# Reading the interface of a minibinder against a DNA alkylation repair protein

Our target was a DNA alkylation repair protein from Actinomycetota.

Target sequence: MTSDGNPFSRFRRALETGNPALVTAAALELPRIALDDALRICLVLRGEDAARYERAAVGWLGRFALEARGVTIDDLRRAADALDSLPGQPVEAMERLQRLCLAHGVG

Starting binder: VEEDERRLRRRLERRRRAAGGALDEEFDRLERRMLRRVRAEGLTDEKRRAVLRLLGLAYADDDEPGVAEESRRALREVIRVLRQ

In silico complex, binder last:
């Protein structure tokens, strides 16, 4: 039995595949998903049906608002805008979201 | 607004109980942050309501009735309201 390695390694490997089913399954094995990893899950899910993506995006956004350092209402709006554009403009949206994360102590 | 606050508190408390007390200090910190953000200066009732609904959805169980439908609309509603 390893203390922390196997489910997290499986999750990181699943993220590398970009396969929504593998990522979802591996995420269920984790006791907690770091906020930056939860954002990567949103990216993987961007091509799934809208309900799956929107549930993940809302989950991440609310966690960002409460768990990250110093998030203002304008930061929340900026993050929401980026999440809305992520399915259509994934590179630009992720750059915006990652900048917001870095500015607020995530990752 | 008061109803949305109660829903969020209920959802946070469920997560605290599900964690068996292991993350009590973390959940206490999140609740205090929630209160500060909800009380943020300059929020209209509409903005406050939209933020509270979003926060409540982030901590709702996926199988809770209505969560899927609420989530489908919440992202766009937050954007619409917070641009005002």
């Amino acid at each position: 039995m390893t203390s922390d390695g196997n489910p997290f390694s499986r999750f990181r490997r699943a993220l590398e595949t970009g396969n929504p089913a593998l990522v979802t399954a591996a995420a269920l094995e984790l006791p907690r998903i770091a906020l930056d990893d939860a954002l990567r899950i949103c990216l993987v899910l961007r091509g799934e049906d809208a309900a799956r993506y929107e549930r993940a995006a809302v989950g991440w956004l609310g966690r960002f608002a409460l768990e990250a350092r110093g998030v203002t209402i304008d930061d929340l709006r900026r993050a929401a805008d980026a999440l809305d554009s992520l399915p259509g403009q994934p590179v630009e949206a992720m750059e915006r979201l990652q900048r917001l994360c870095l500015a607020h102590g995530v990752g | 607004v008061e109803e949305d606050e109660r829903r969020l508190r209920r959802r946070l408390e469920r997560r605290r109980r599900a964690a068996g007390g292991a993350l009590d200090e973390e959940f206490d910190r999140l609740e205090r942050r929630m209160l500060r953000r909800v009380r943020a200066e300059g929020l209209t009732d509409e903005k406050r309501r939209a933020v509270l609904r979003l926060l409540g959805l982030a901590y709702a169980d996926d199988d809770e009735p209505g969560v899927a439908e609420e989530s489908r609309r919440a992202l766009r509603e937050v954007i619409r309201v917070l641009r005002q």

Every structure and outcome here was computed rather than measured, so take each as a plausible guess.

## The nonpolar surface around the target's Leu66 and Leu76

We begin with Leu54→Lys/Leu82→Glu in the binder. Leu54 lay against the target's Val58, Leu61 and Leu76, and Leu82 against its Ile73, Leu76 and Arg77. Predicted binding was far weaker than for the starting design, which remained the incumbent. No reliable pose emerged, probably because burying charges against nonpolar side chains is costly.

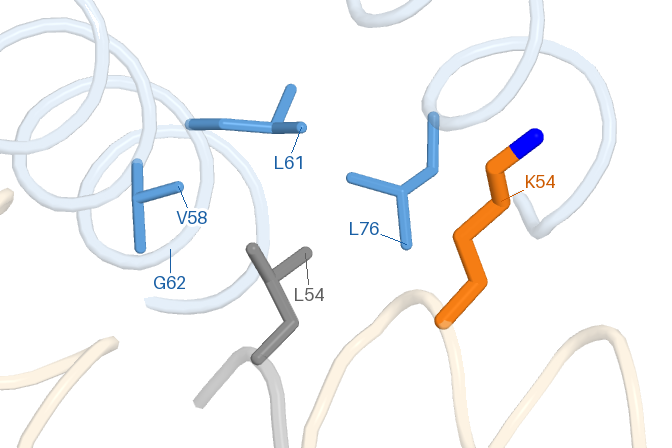
Leu54→Lys laid onto the earlier pose, with the old side chain gray, the new one orange, and the target's Val58, Leu61, Gly62 and Leu76 blue. Only one of the repeated predictions is pictured each time, with dashes for its possible hydrogen bonds; the text counts only contacts that most of the models share.

The second trial, Tyr59→Glu/Leu82→Asn, replaced Leu82 again, along with a tyrosine that touched the target's Leu66 and hydrogen-bonded to its Glu67. Computed binding went down steeply. The binder's placement was again uncertain, perhaps because both positions had given up nonpolar surface.

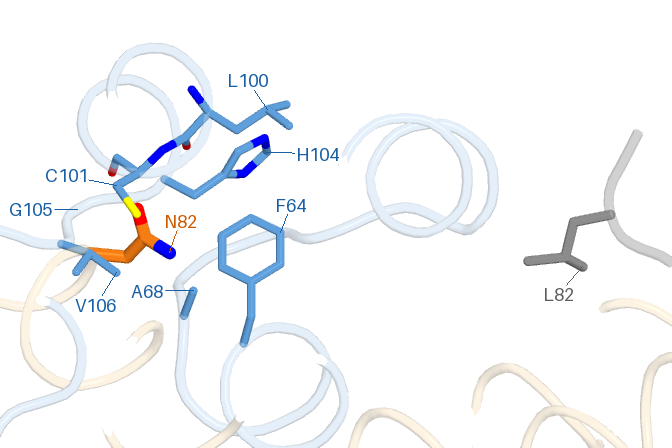
Leu82→Asn laid onto the earlier pose, with target residues including Phe64, Ala68, Leu100 and His104.

Next came Leu8→Phe/Leu55→Phe. Leu8 had no lasting partner, while Leu55 rested on the target's Gly62 and Leu66. Predicted affinity increased greatly, and this became the incumbent. Phe8 now reached the target's Leu66, and Phe55 covered its Ala65 and Leu66. Fuller burial of that leucine may explain the gain, though we cannot credit either mutation alone.

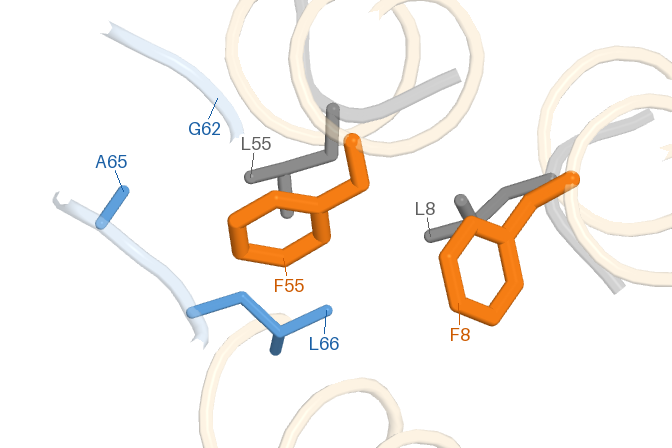
Leu8→Phe/Leu55→Phe beside the target's Gly62, Ala65 and Leu66.

In Arg16→Leu/Ser71→Ile, the arginine had made no regular contact, and the serine had sat against the target's Arg55 and Val58. The variant scored far below the incumbent. It found no dependable pose; one guess is that branched isoleucine crowded a space suited to serine.

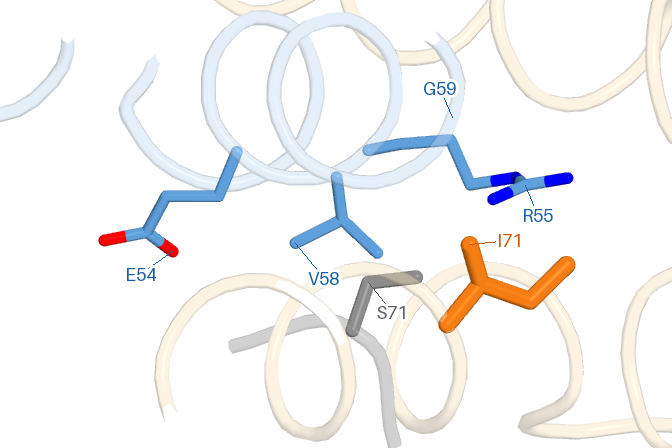
Ser71→Ile laid onto the earlier pose, with the target's Glu54, Arg55, Val58 and Gly59.

Phe55→Ile/Val67→Glu changed the ring on the target's Ala65 and Leu66, and a valine touching its Arg55. The modelled interface deteriorated sharply. Ile55 kept only Leu66, and Glu67 formed no steady contact, despite a charge complementary to Arg55. Lost packing at either site could be responsible.

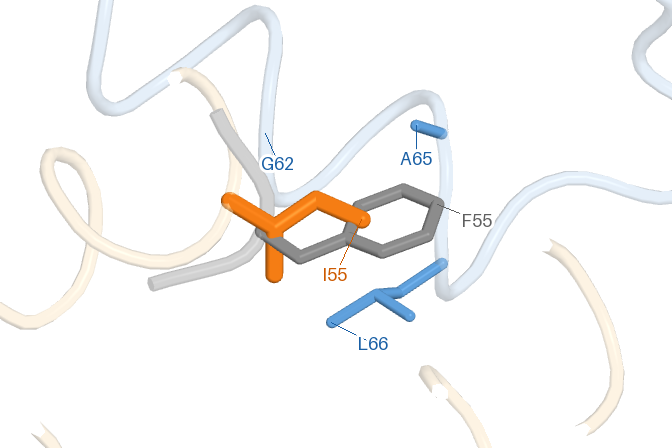
Phe55→Ile beside the target's Gly62, Ala65 and Leu66.

## The charged borders: the target's Arg55, Glu67 and Asp84

Now consider Ser71→Arg/Leu82→Phe. The serine touched the target's Arg55 and Val58, the leucine its Leu76 and Arg77. Computed binding went far down. Arg71 put positive charge beside Arg55, which lost its hydrogen bonds to the binder's backbone at 57 and 60, while Phe82 traded the target's Leu76 for Ile73. Repulsion and altered packing may both have contributed.

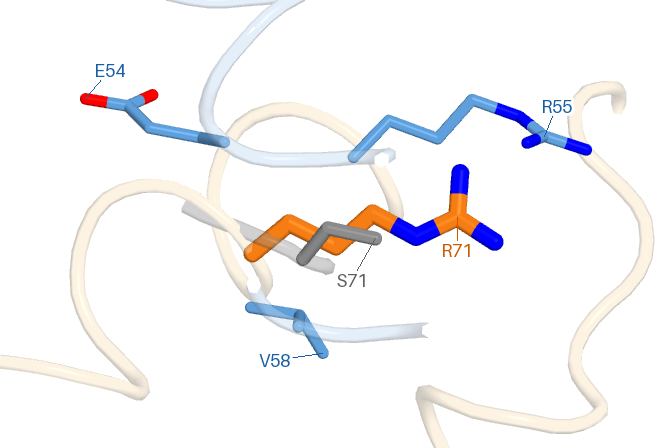
Ser71→Arg with the target's Glu54, Arg55 and Val58.

Leu57→Trp/Arg83→Lys followed. Leu57 touched the target's Val58 and bonded through its backbone to Arg55; Arg83 formed salt bridges with the target's Asp81 and Asp84. Predicted binding was much weaker. Trp57 kept the same partners, but Lys83 lost both bridges and only grazed the target's Arg77. Lysine perhaps could not span two acids as arginine's broad tip had.

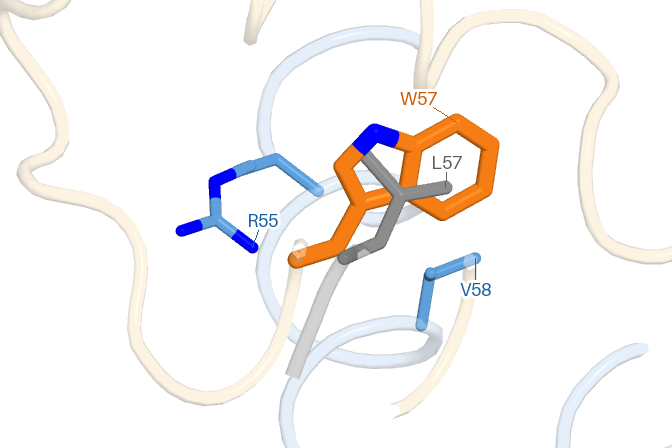
Leu57→Trp beside the target's Arg55 and Val58.

Leu43→Ser/Ile79→Lys replaced a loop leucine on the target's Ile73 and a fourth-helix isoleucine on its Ala80 and Asp84. Predicted affinity decreased. Ser43 lost contact, and Lys79 formed a salt bridge with Asp84 that apparently did not repay the missing packing.

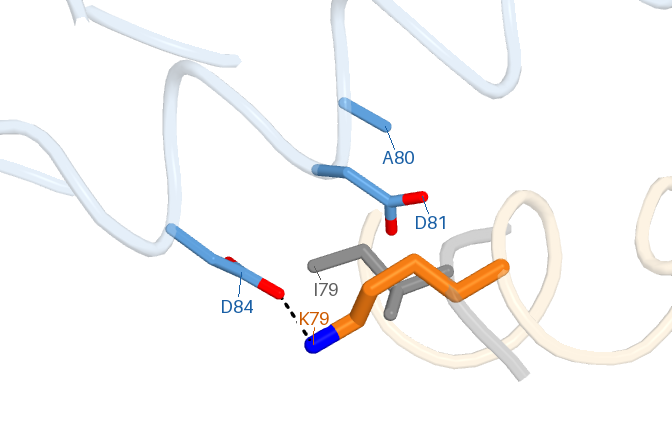
Ile79→Lys with the target's Ala80, Asp81 and Asp84.

What about Glu26→Tyr/Leu57→Ala? Glu26, in the second helix, had a salt bridge with the target's Arg32, and Leu57 still met its Arg55 and Val58. The modelled interface improved, and both mutations were carried forward. Tyr26 leaned on the target's Glu67 and hydrogen-bonded to it. Ala57 kept the backbone bond, which needs no large side chain, and the binder's Ser71 regained a hydrogen bond to Arg55. The tyrosine, a closer fit around alanine, or both may have helped.

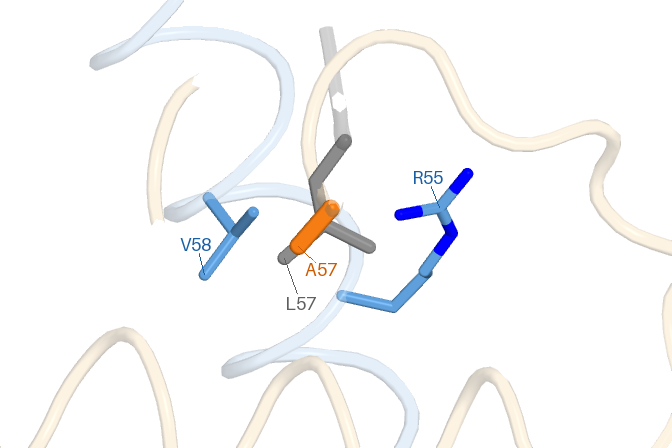
Leu57→Ala beside the target's Arg55 and Val58.

## The target helices bearing Val58 and Ala80

Ala58→Leu/Ile79→Ser altered an alanine facing the target's Val58 and Gly62, and the isoleucine on its Ala80 and Asp84. This scored far below the new incumbent. Leu58 met the target's Gly59 and Gly62, and Ser79 hydrogen-bonded to its Asp81, but the binder's Phe8 came off Leu66. Extra bulk against the glycines may have shifted the binder, while serine offered less nonpolar surface.

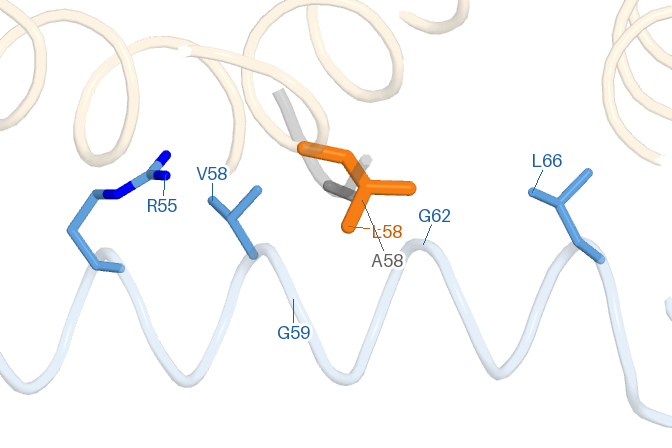
Ala58→Leu with the target's Arg55, Val58, Gly59, Gly62 and Leu66.

Both residues changed in Ala57→Arg/Val67→Phe had contacted the target's Arg55, the alanine through its backbone and the valine by packing. Predicted affinity decreased greatly. Arg57 touched the target's Val58 and Phe67 stayed on Arg55, but binder positions 57, 60 and 71 all lost their hydrogen bonds to that arginine. Disrupting this network was the likely cost.

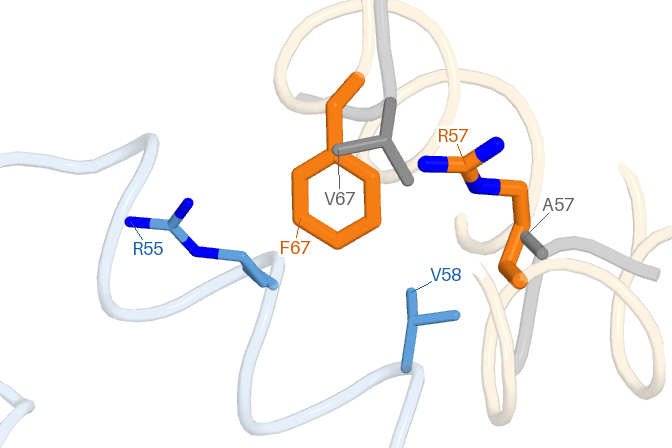
Ala57→Arg/Val67→Phe beside the target's Arg55 and Val58.

Leu43→Val/Leu54→Glu involved the loop contact with the target's Ile73, and the leucine nestled among its Val58, Leu61, Gly62 and Leu76. Computed binding went down heavily, leaving no trustworthy pose. As with lysine earlier, a charge at 54 probably suited this greasy patch poorly.

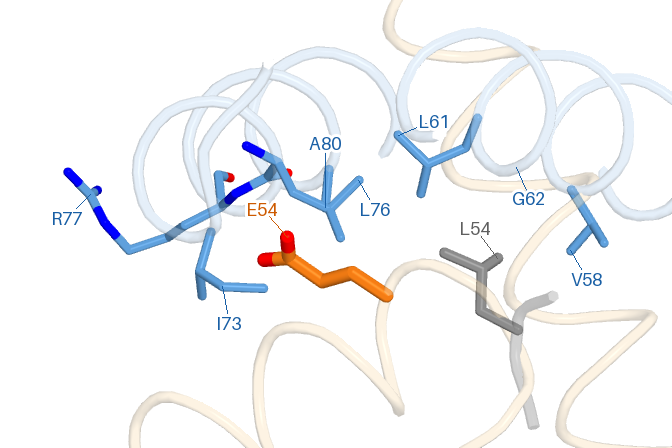
Leu54→Glu laid onto the earlier pose, with target residues including Val58, Leu61, Gly62 and Leu76.

In Asp62→Val/Leu82→His, the aspartate had paired with the target's Arg55, and the leucine had lain along its Leu76 and Arg77. The modelled interface deteriorated severely. The binder could not be placed with confidence, plausibly because it had surrendered both a salt bridge and a nonpolar anchor.

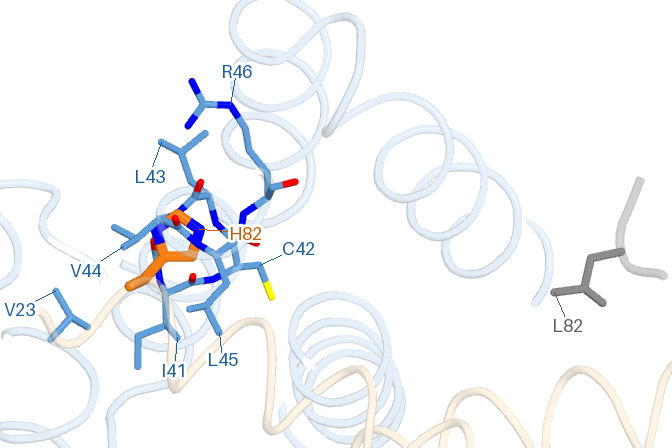
Leu82→His laid onto the earlier pose, with the target's Val23 and Arg40 through Arg46.

Ala60→Leu/Leu82→Tyr changed that same leucine and a loop alanine whose backbone bonded to the target's Arg55. Predicted binding was far weaker. Leu60 kept the bond, but Tyr82, like phenylalanine before it, met the target's Ile73 and Arg77 without Leu76. The binder's Phe8 and Val51 also lost contacts, suggesting a poorer overall fit.

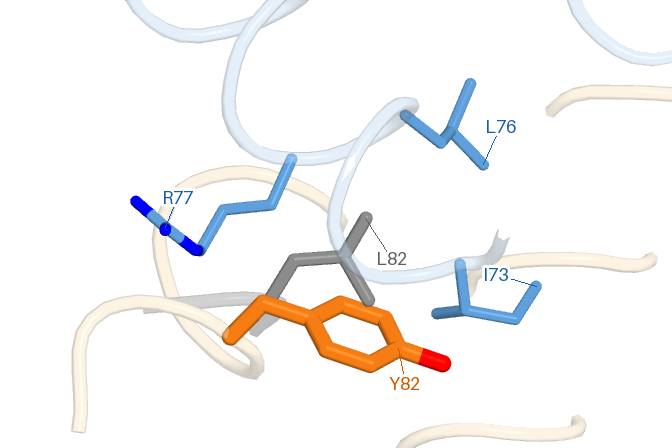
Leu82→Tyr with the target's Ile73, Leu76 and Arg77.

## The target's Val71 loop and its flanking helices

Turn now to Arg37→Leu/Phe55→Leu. Arg37 hydrogen-bonded to the target's backbone at Ala65 and Val71 and also rested on that valine; Phe55 covered its Ala65 and Leu66. Computed binding went up, giving a new incumbent. Leu37 settled against the target's Thr72 and Ile73, and the restored Leu55 against its Gly62 and Leu66. Nonpolar packing may have served better than hydrogen bonds that compete with water, and the ring at 55 was evidently dispensable here.

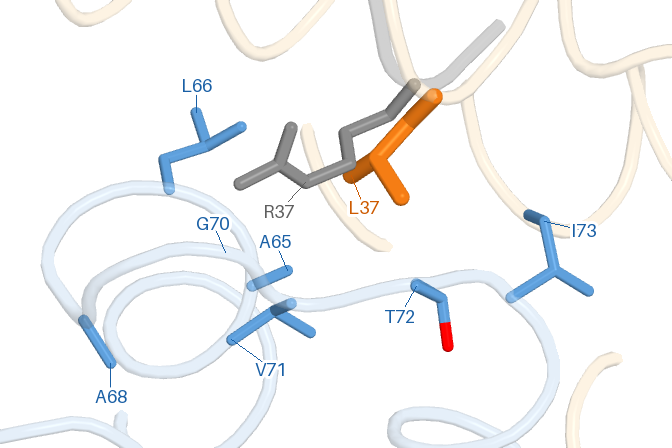
Arg37→Leu with target residues including Ala65, Val71, Thr72 and Ile73.

Ala58→His/Ile79→Val replaced the alanine on the target's Val58 and the isoleucine on its Ala80 and Asp84. The variant scored below the incumbent. Val79 kept both partners, while His58 reached the target's Gly59, Gly62 and Arg63. The binder's Tyr26, Leu55 and Leu75 each lost some packing, again hinting that bulk at 58 disturbed the fit.

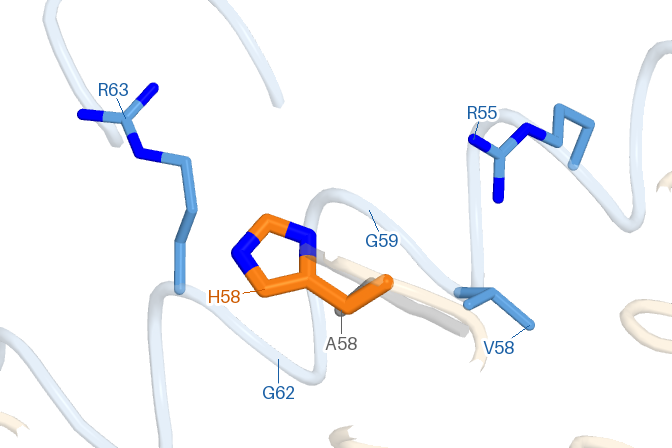
Ala58→His with the target's Arg55, Val58, Gly59, Gly62 and Arg63.

## The interface as a whole

The best design carried Leu8→Phe/Glu26→Tyr/Arg37→Leu/Leu57→Ala, and its predicted binding was far stronger than that of the start.

Final binder: VEEDERRFRRRLERRRRAAGGALDEYFDRLERRMLRLVRAEGLTDEKRRAVLRLLGAAYADDDEPGVAEESRRALREVIRVLRQ

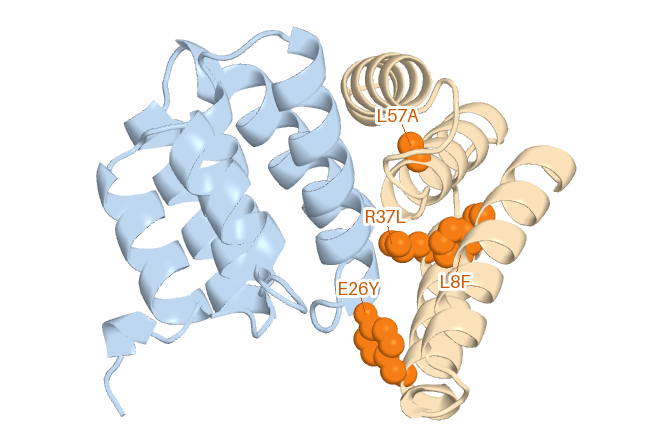
The final complex, with the target pale blue, the binder pale orange, and side chains that differ from the start as orange spheres.

So what does this target want? Because mutations came in pairs, our lessons about single positions are inferences. The predictions favored a nonpolar center: the binder's Leu54 and Leu82 around the target's Leu76, Leu37 and Leu43 on its Ile73, and Ile79 on its Ala80. They also favored surrounding the target's Leu66 with the binder's Phe8, Leu30, Leu55 and Tyr59, and meeting its Glu67 with Tyr26.

At the borders, they favored binder Arg83 against the target's Asp81 and Asp84, and holding the target's Arg55 with binder Asp62, Ser71 and the backbone at 57 and 60. Small side chains fared best at binder positions 57, 58 and 71. The predictions argued against charge at 54, polar or aromatic replacements at 82, added positive charge near the target's Arg55, and trading away packing at 79 for a polar contact.